The target is the bacterial small ribosomal subunit protein bS16: MAVKLRLKRIGGRQKPFYRIVAADSRSPRDGKFIEMIGTYNPVKGKDEINIDEEKALKWLNNGAEVTDTVRNIFSRKGIMEKYANSKTKASKKEVKKD

The starting binder is an antibody Fv, made of a VH and a VL chain: VH: EVQLVQSGAEVKKPGESLRISCKGSGYSFTDYKYSWVRQMPGKGLEWMGRIIPGYSITNYSPSFQGHVTLSADKSISTAYLQWSSLKASDTAIYYCAREEFSPYNYFDSWGQGTLVTVSS VL: DIQMTQSPSSLSASVGDRVTITCRASQSIFTDLNWYQQKPGKAPKLLIYAADKLESGVPSRFSGRLSGTDFTLTISSLQPEDFATYYCQQSFISPYTFGQGTKVEIK

Predicted structure:
């Protein structure tokens, strides 16, 4: 079953606020979601980003697809680097076994 | 009829292991999430963590991380709360609660509670 | 963590009284606030979800309101079966947190 990490808007038109959620890829953008991973409050000059890093990494390791916006947010918080590093360590471990 | 039936009361000594259960019936077990809530004697409610059986995902409150393990067996519609080493401070009533996959996470059904007593 | 400060911690009231219990969140939680009732020796029971939505089967004398980070549970005319402890609970961000409870007792 495919899972996507995406933004879900909960703020009004004049005060946007987003959940970062894991959702089934077939679910509508404004529909049900599996769980909340964090929040994104876009404020000019000082965006507020709060992410449960353990949840984010769990979903990435489970093969969840990530929207461009969420990928950018994760990169700004160092999560994509941690994810890439964990894959690199696993690959080096396998190669050293010769 | 929707029911969450928990295993019976337990009396244990510090250092012992324990697993308690919560069996769901009257609905599709994997359509929901399951939280465990502790209530110490004379105290309020504390969220311990949640399992999402359909995706094999667990989340723990920082206060319980590393002390308890949540699990589920989908084939028998049962969620579990487990300690590898009980402490006297684990004496409490433990509730399981069912939660929908909705934008508003609320506990719409609760088990009857399991009293766990840990004493020397 | 989001702290939920519930007040009062206890109150005494008579049958027929209007009772108001408040709960304040330490940050914005939008409408992700639930109210539960717990009678001695029993599991909690959901009353109100999403701040102001009445759960099916719950009497209409129960209502919820919000203003910013302040949430209220009101019982318009207290009945004998309403003497219990009431908890608010935020469901916006993990870990979910409860208020410390409000015990409603017979005057």
């Amino acid at each position: 079953m495919a899972v996507k990490l995406r933004l879900k808007r909960i703020g009004g038109r004049q005060k946007p606020f987003y959940r970062i959620v894991a959702a089934d890829s077939r679910s509508p953008r404004d529909g049900k979601f599996i769980e909340m991973i964090g929040t994104y409050n876009p404020v000019k000059g000082k965006d507020e980003i709060n992410i449960d890093e353990e949840k984010a990494l769990k979903w990435l390791n489970n093969g969840a697809e990530v929207t461009d916006t969420v990928r950018n947010i994760f990169s700004r918080k160092g999560i994509m680097e941690k994810y890439a590093n964990s894959k690199t360590k696993a690959s080096k471990k396998e190669v050293k076994k010769d | 009829e929707v029911q969450l039936v928990q295993s019976g009361a337990e009396v244990k000594k510090p250092g012992e292991s324990l697993r308690i259960s919560c069996k769901g019936s009257g609905y599709s077990f994997t359509d929901y999430k399951y939280s465990w809530v502790r209530q110490m004697p004379g105290k309020g409610l504390e969220w311990m963590g949640r399992i999402i059986p359909g995706y094999s995902i667990t989340n723990y409150s920082p206060s319980f991380q590393g002390h308890v393990t949540l699990s589920a067996d989908k084939s028998i519609s049962t969620a579990y709360l487990q300690w590898s080493s009980l402490k006297a401070s684990d004496t409490a009533i433990y509730y399981c609660a069912r939660e929908e996959f909705s934008p508003y996470n609320y506990f719409d059904s609760w088990g009857q509670g399991t009293l766990v007593t840990v004493s020397s | 963590d989001i702290q939920m400060t519930q007040s009062p911690s206890s109150l005494s009231a008579s049958v027929g009284d209007r009772v108001t219990i408040t709960c304040r969140a330490s940050q914005s939680i939008f409408t992700d606030l639930n109210w539960y009732q717990q009678k001695p020796g029993k599991a909690p029971k959901l009353l109100i979800y999403a701040a102001d939505k009445l759960e099916s089967g719950v009497p209409s004398r129960f209502s919820g309101r919000l203003s910013g980070t302040d949430f209220t549970l009101t019982i318009s005319s207290l009945q004998p079966e309403d003497f219990a402890t009431y908890y608010c609970q935020q469901s916006f961000i993990s870990p979910y947190t409860f208020g410390q409870g409000t015990k409603v007792e017979i005057k």

The site on bS16 includes a loop from Gly31 to Phe33, the following strand with Ile34, Glu35 and Met36, and a helix carrying Lys55, Lys58 and Trp59. In the starting design, CDR-H2 lies against the helix, while CDR-H1 and CDR-H3 meet the target's Ile34. VL covers the target's Ile10, Phe17, Arg19, Met36 and Thr39.

Binder residues are marked VH or VL, and numbering runs sequentially along each chain without following an antibody scheme. All the structures and shifts in binding described here come from computation, and none from experiment.

Trial 1 makes the change VH Asn59Asp, and the result is expected to be a stronger binder than the starting design. This CDR-H2 asparagine hydrogen bonds to the target's Glu35 and rests against its Lys55. Aspartate has nearly the same shape, so it keeps the contact with Lys55 and adds a salt bridge to it. The hydrogen bond is lost, and the new charge lies near the target's acidic Glu35 and Asp52, but the salt bridge seems to outweigh those costs. The change is carried forward.

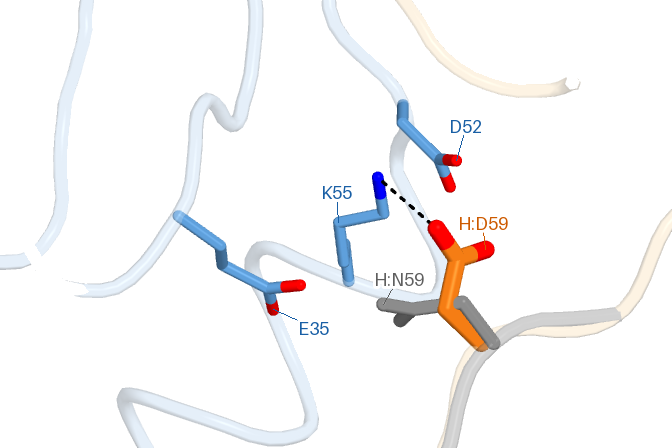
VH Asn59Asp, with the old side chain in gray, the new one in orange, and the target's Glu35, Asp52 and Lys55 in blue. Only one of the repeated predictions is pictured each time, with dashes for its possible hydrogen bonds; the discussion ignores those that don't recur across predictions.

Trial 2 adds VH Ser102Gly, which is predicted to strengthen binding further. Serine at this CDR-H3 position only grazes the target's Lys32. Glycine forms a backbone-to-backbone hydrogen bond with the target's Phe33, and the neighboring VH Pro103 settles against Lys32. Glycine has no side chain and can adopt backbone angles that other residues find difficult, which probably lets the two main chains meet. This becomes the best design so far.

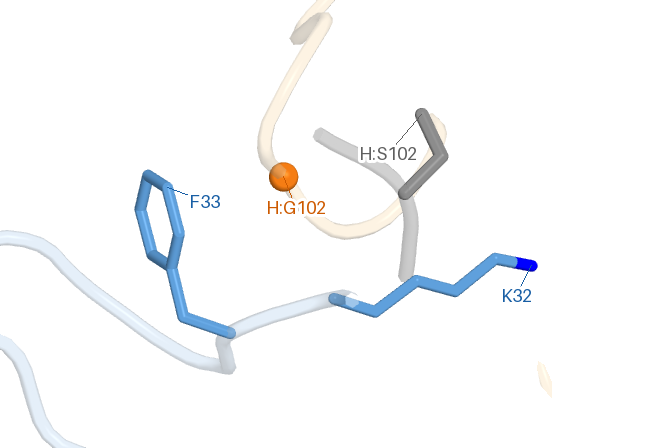
VH Ser102Gly beside the target's Lys32 and Phe33.

Trial 3, VH Asp59Trp, gives what is expected to be a weaker binder than the best design so far. Tryptophan lies against the target's Glu54 and Lys55, but it cannot replace the salt bridge. Elsewhere, VH Pro103, VL Phe92 and VL Ile93 lose their respective contacts with the target's Lys32, Ile10 and Met36, suggesting that the bulky ring also shifts the whole Fv. Aspartate stays.

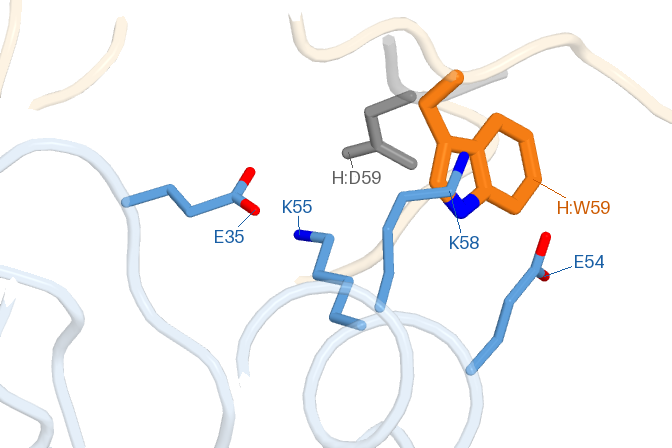
VH Asp59Trp with the target's Glu35, Glu54, Lys55 and Lys58.

Trial 4 combines VH Ile57Val/Phe101Tyr, and a stronger binder is expected. In CDR-H2, isoleucine touches the target's Lys58 and Trp59, whereas the smaller valine keeps only Trp59. In CDR-H3, tyrosine lies across the target's Lys32, Phe33 and Ile34 just as phenylalanine does, while VH Pro103 comes away from Lys32. These contacts do not explain the gain, and neither change can be credited alone. Both enter the best design so far.

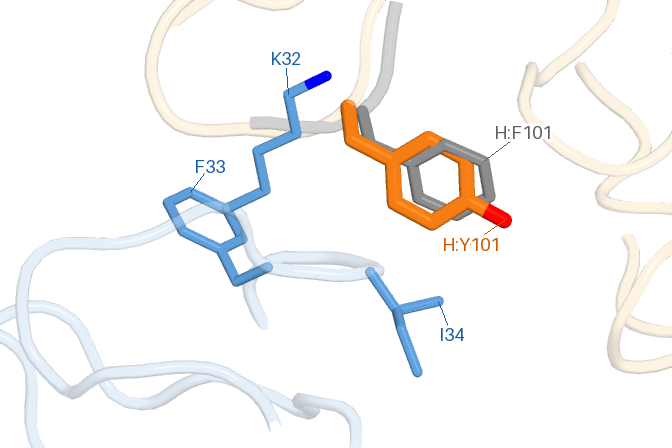
VH Phe101Tyr next to the target's Lys32, Phe33 and Ile34.

With VH Pro103Glu, trial 5 is expected to yield a weaker binder. In the best design so far, this proline sits against the target's Lys8 and Phe33. Glutamate only brushes these and the target's Asp30 and Gly31. The loss spreads along CDR-H3: VH Glu100 gives up a salt bridge to the target's Lys32, and VH Tyr101 lifts off Lys32 and Phe33. Proline restricts the backbone, so it may be holding its neighbors in position. The change is dropped.

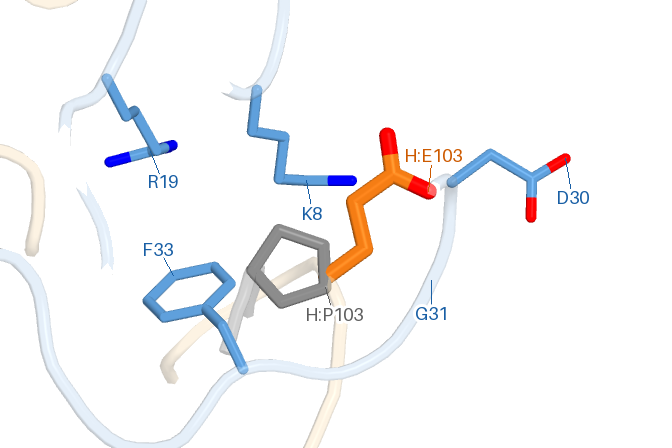
VH Pro103Glu among the target's Lys8, Arg19, Asp30, Gly31 and Phe33.

Trial 6 introduces VH Asn105Glu and leaves predicted binding about the same. Asparagine hardly reaches the target's Phe33 from this part of CDR-H3, while the longer glutamate rests against it. Meanwhile VH Pro103 loses its contact with Phe33, and VL Phe92 parts from the target's Met36. The gain and the losses may simply cancel, and asparagine is retained.

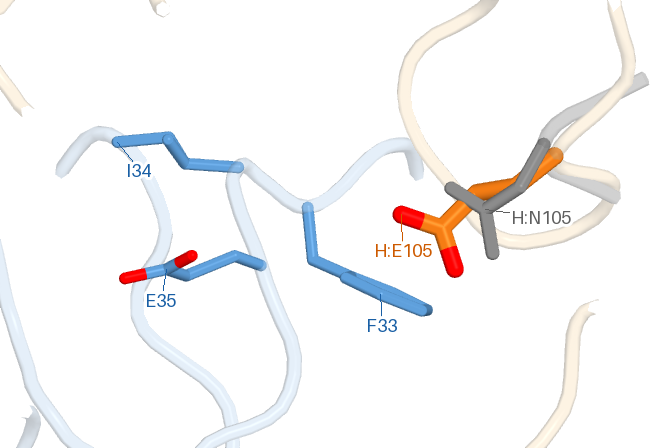
VH Asn105Glu with the target's Phe33, Ile34 and Glu35.

Trial 7 changes both chains with VH Gly102His/VL Asp32Val, and the design is expected to be a much weaker binder. Histidine loses glycine's backbone hydrogen bond to the target's Phe33 and only skims Lys32. In CDR-L1, valine cannot keep aspartate's salt bridge to the target's Arg19. VH Pro103 gains a backbone hydrogen bond to that arginine, but VH Glu100, VH Tyr101 and VL Phe92 all lose contacts. Each change removes a polar interaction, so either or both could be responsible. Neither is kept.

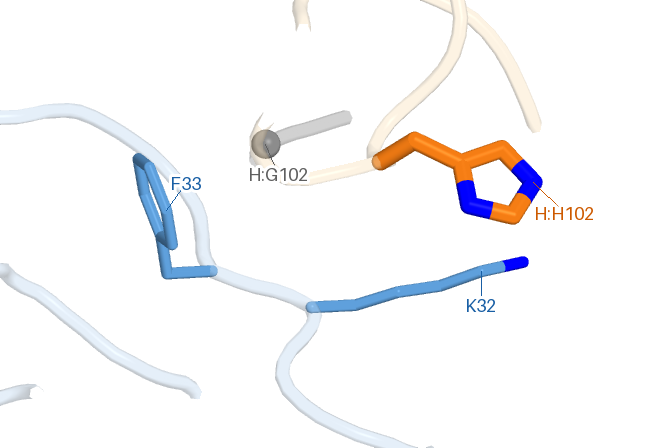
VH Gly102His near the target's Lys32 and Phe33.

Trial 8 makes VH Tyr101Arg, also expected to give a far weaker binder. Tyrosine spans the target's Lys32, Phe33 and Ile34, but the arginine side chain lies against Lys32 alone. The backbone hydrogen bond to Phe33 moves from VH Gly102 to the arginine, and VH Pro103 leaves Phe33. A new contact between VH Lys33 and the target's Ile34 does not appear to compensate. A flexible, positive side chain is probably a poor substitute for a ring on a surface made of nonpolar residues and a lysine. Tyrosine stays.

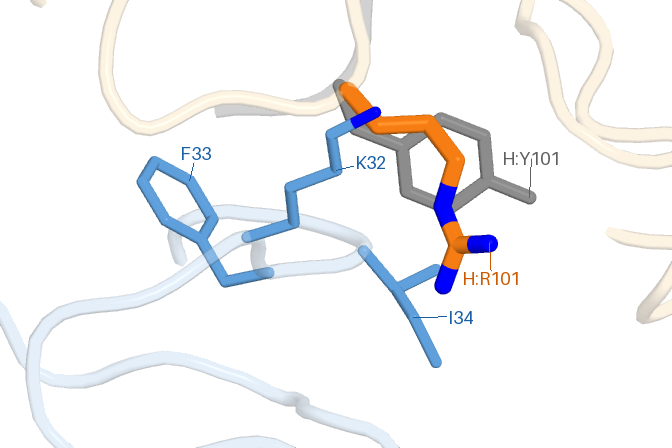
VH Tyr101Arg alongside the target's Lys32, Phe33 and Ile34.

Trial 9 restores a starting residue through VH Asp59Asn, and predicted binding weakens. Asparagine still touches the target's Lys55 and removes the like-charge pairing with Glu35, but the salt bridge is gone. Because the two side chains are so similar in shape, this supports the inference from trial 1 that the negative charge matters. Aspartate remains.

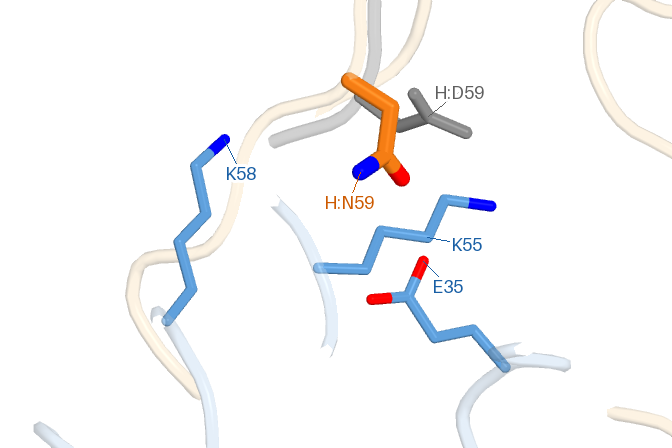
VH Asp59Asn with the target's Glu35, Lys55 and Lys58.

In trial 10, VH Pro103Gly is expected to make a much weaker binder. Proline's close fit against the target's Lys8 and Phe33 gives way to glancing contact with Arg19 and Phe33. VH Tyr101 also loses Phe33, and the backbone hydrogen bond from VH Gly102 breaks, although VL Ser94 gains a hydrogen bond to the target's Lys55. Two glycines in a row probably leave the loop too loose, even though one is favored at VH position 102. The change is discarded.

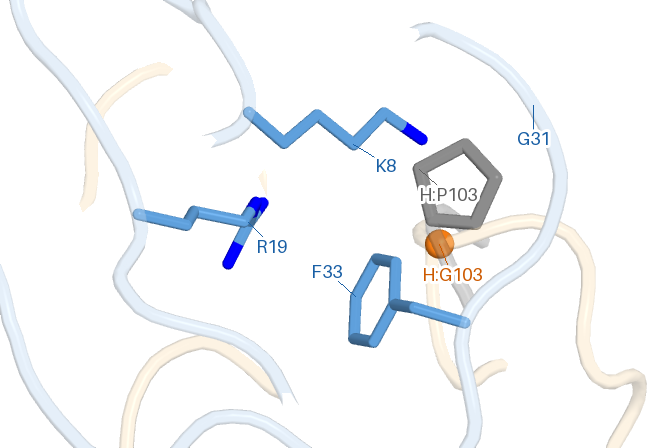
VH Pro103Gly and the target's Lys8, Arg19, Gly31 and Phe33.

Trial 11 pairs VH Pro103Glu/VL Thr31Asn, and the expectation is a weaker binder. Neither residue at VL position 31 makes lasting contact with the target. This time glutamate forms a salt bridge with the target's Lys8, and VL Phe92 picks up its Phe17. However, the VH Glu100 salt bridge and the VH Gly102 hydrogen bond disappear, and VH Tyr55 leaves the target's Met1. A new charge pair seems unable to pay for disturbing the rest of the loop. Both changes are set aside.

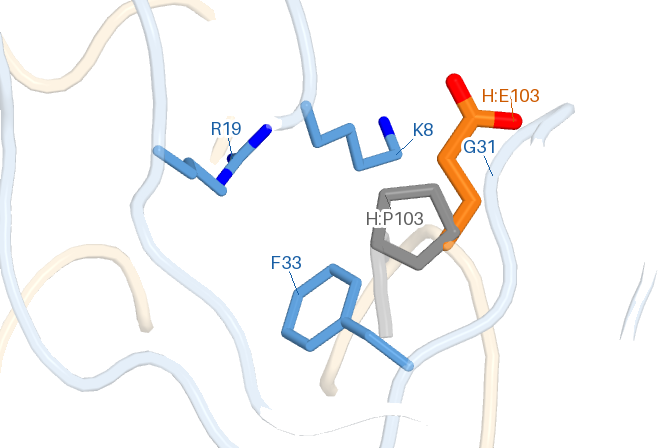
VH Pro103Glu with the target's Lys8, Arg19, Gly31 and Phe33.

Trial 12, VH Tyr101Lys, brings a large drop in predicted binding. Of tyrosine's contacts, lysine retains only a faint touch on the target's Lys32. As with arginine, VH Lys33 meets the target's Ile34, while VH Gly102 loses its hydrogen bond to Phe33. The two results suggest that the ring both covers the target and helps position the adjacent backbone. Tyrosine is kept.

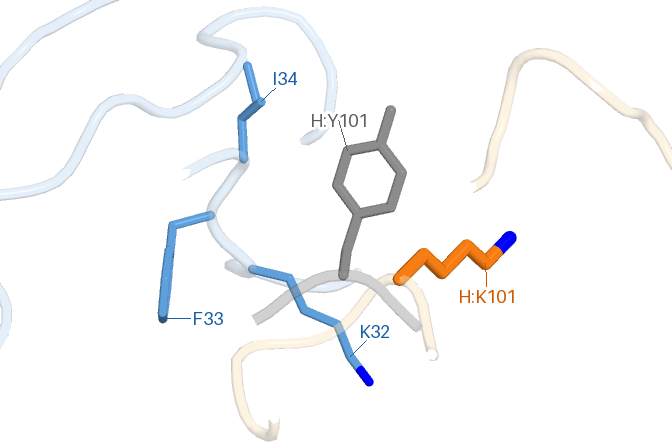
VH Tyr101Lys beside the target's Lys32, Phe33 and Ile34.

Trial 13 alters adjacent residues with VH Gly102His/Pro103Val, and a far weaker binder is expected. Histidine again lacks the backbone hydrogen bond to the target's Phe33. Valine is nonpolar like proline, yet it only brushes the target's Lys8, Asp30, Gly31 and Phe33, and VH Tyr101 also slips off Phe33. The loop probably no longer matches this surface, though the effects of the two changes cannot be separated. The best design so far stands.

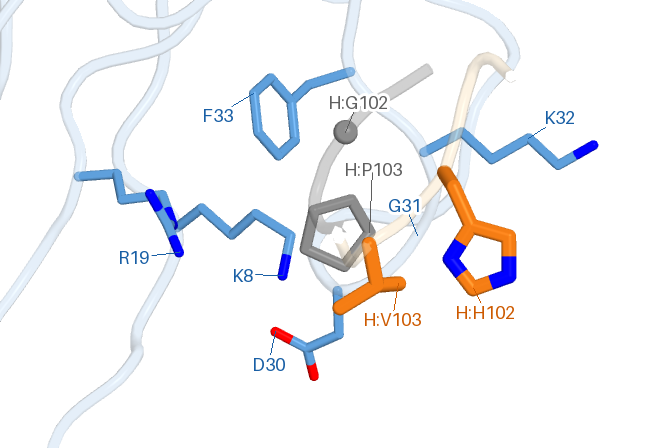
VH Gly102His/Pro103Val among the target's Lys8, Arg19, Asp30, Gly31, Lys32 and Phe33.

Trial 14 makes VH Tyr55Phe/Pro103Gly, which is expected to produce a much weaker binder. In CDR-H2, phenylalanine keeps tyrosine's contacts with the target's Met1, Val3, Ile34 and Trp59. Glycine again loses proline's fit against the target's Lys8 and Phe33, and VH Tyr101 separates from Lys32 and Phe33. Since VH Pro103Gly alone causes a large predicted loss, it is the likelier cause here. Neither change is carried forward.

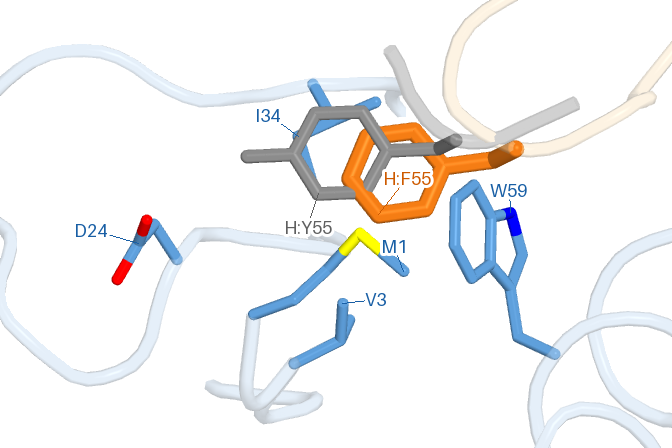
VH Tyr55Phe with the target's Met1, Val3, Asp24, Ile34 and Trp59.

After VH Gly54Arg in trial 15, the design is expected to bind about as well as the best design so far. Neither glycine nor arginine makes steady contact with the target from this CDR-H2 position, which may be why such a large difference in size and charge has so little effect. Glycine is left in place.

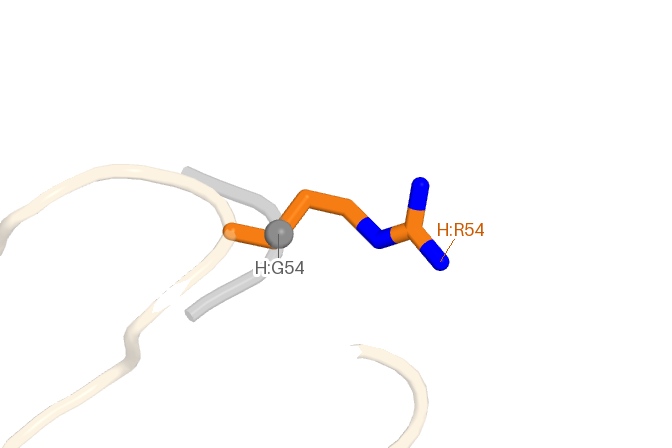
VH Gly54Arg, with no target residue near enough to be drawn.

Trial 16 introduces VH Pro103Tyr, and the result is expected to be a weaker binder. The ring lies against the target's Gly31 and Lys32 in place of proline's partners, Lys8 and Phe33, while VH Tyr101 loses Lys32 and Phe33. As with the other replacements for this proline, neighboring contacts suffer, which fits a role in shaping the loop. Proline stays.

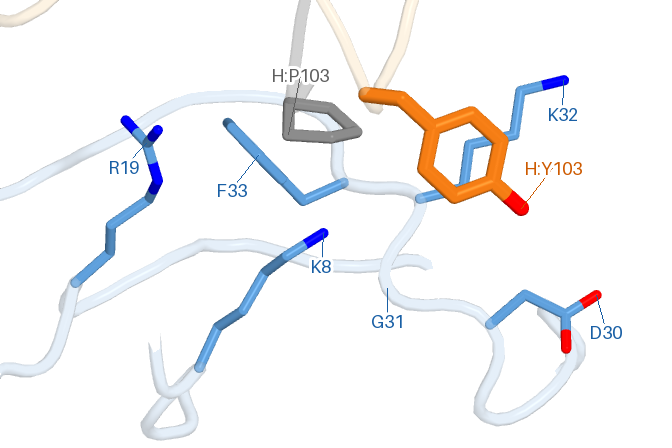
VH Pro103Tyr near the target's Lys8, Arg19, Asp30, Gly31, Lys32 and Phe33.

The best design overall is the one from trial 4, carrying VH Ile57Val/Asn59Asp/Phe101Tyr/Ser102Gly with VL unchanged. It is expected to be a much stronger binder than the starting design, and its interface is predicted with confidence.

Its sequence is: VH: EVQLVQSGAEVKKPGESLRISCKGSGYSFTDYKYSWVRQMPGKGLEWMGRIIPGYSVTDYSPSFQGHVTLSADKSISTAYLQWSSLKASDTAIYYCAREEYGPYNYFDSWGQGTLVTVSS VL: DIQMTQSPSSLSASVGDRVTITCRASQSIFTDLNWYQQKPGKAPKLLIYAADKLESGVPSRFSGRLSGTDFTLTISSLQPEDFATYYCQQSFISPYTFGQGTKVEIK

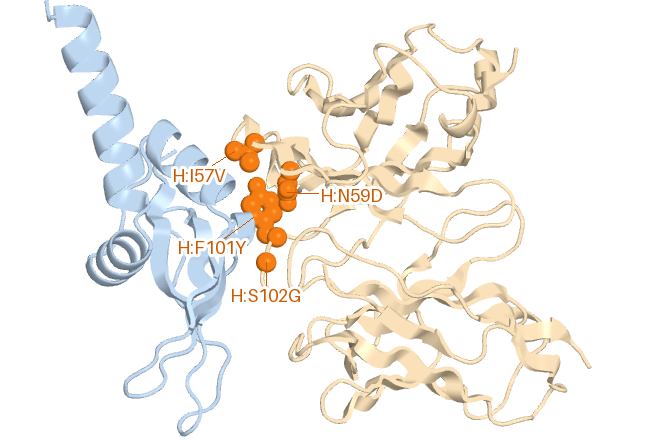
The final complex, with the target in pale blue, the binder in pale orange, and the side chains that differ from the start as orange spheres.

Against bS16, the predictions favor a CDR-H3 that fits closely along the target's Lys32, Phe33 and Ile34. That means an aromatic ring at VH position 101, glycine at 102 for the backbone hydrogen bond to Phe33, and proline at 103 against the target's Lys8 and Phe33, with VH Glu100 paired to Lys32. At the target's helix, they favor aspartate at VH position 59 opposite Lys55, accompanied by an aromatic residue at 55 and a branched nonpolar one at 57 against Trp59.

Other contacts complete the modelled interface, though no trial isolates them. VH Lys33 hydrogen bonds to the backbone of the target's Ile34, VH Arg50 pairs with its Glu35, and VL Asp32 with its Arg19. VL Phe30, Phe92 and Ile93 cover the target's nonpolar Ile10, Phe17 and Met36.

The predictions argue against a positive side chain at VH position 101, giving up the charge at VH position 59, or replacing VH Pro103. Larger residues at VH position 102 also look unfavorable, although histidine appears only alongside other changes. A new contact is unlikely to improve predicted binding if it pulls CDR-H3 away from the target's Phe33.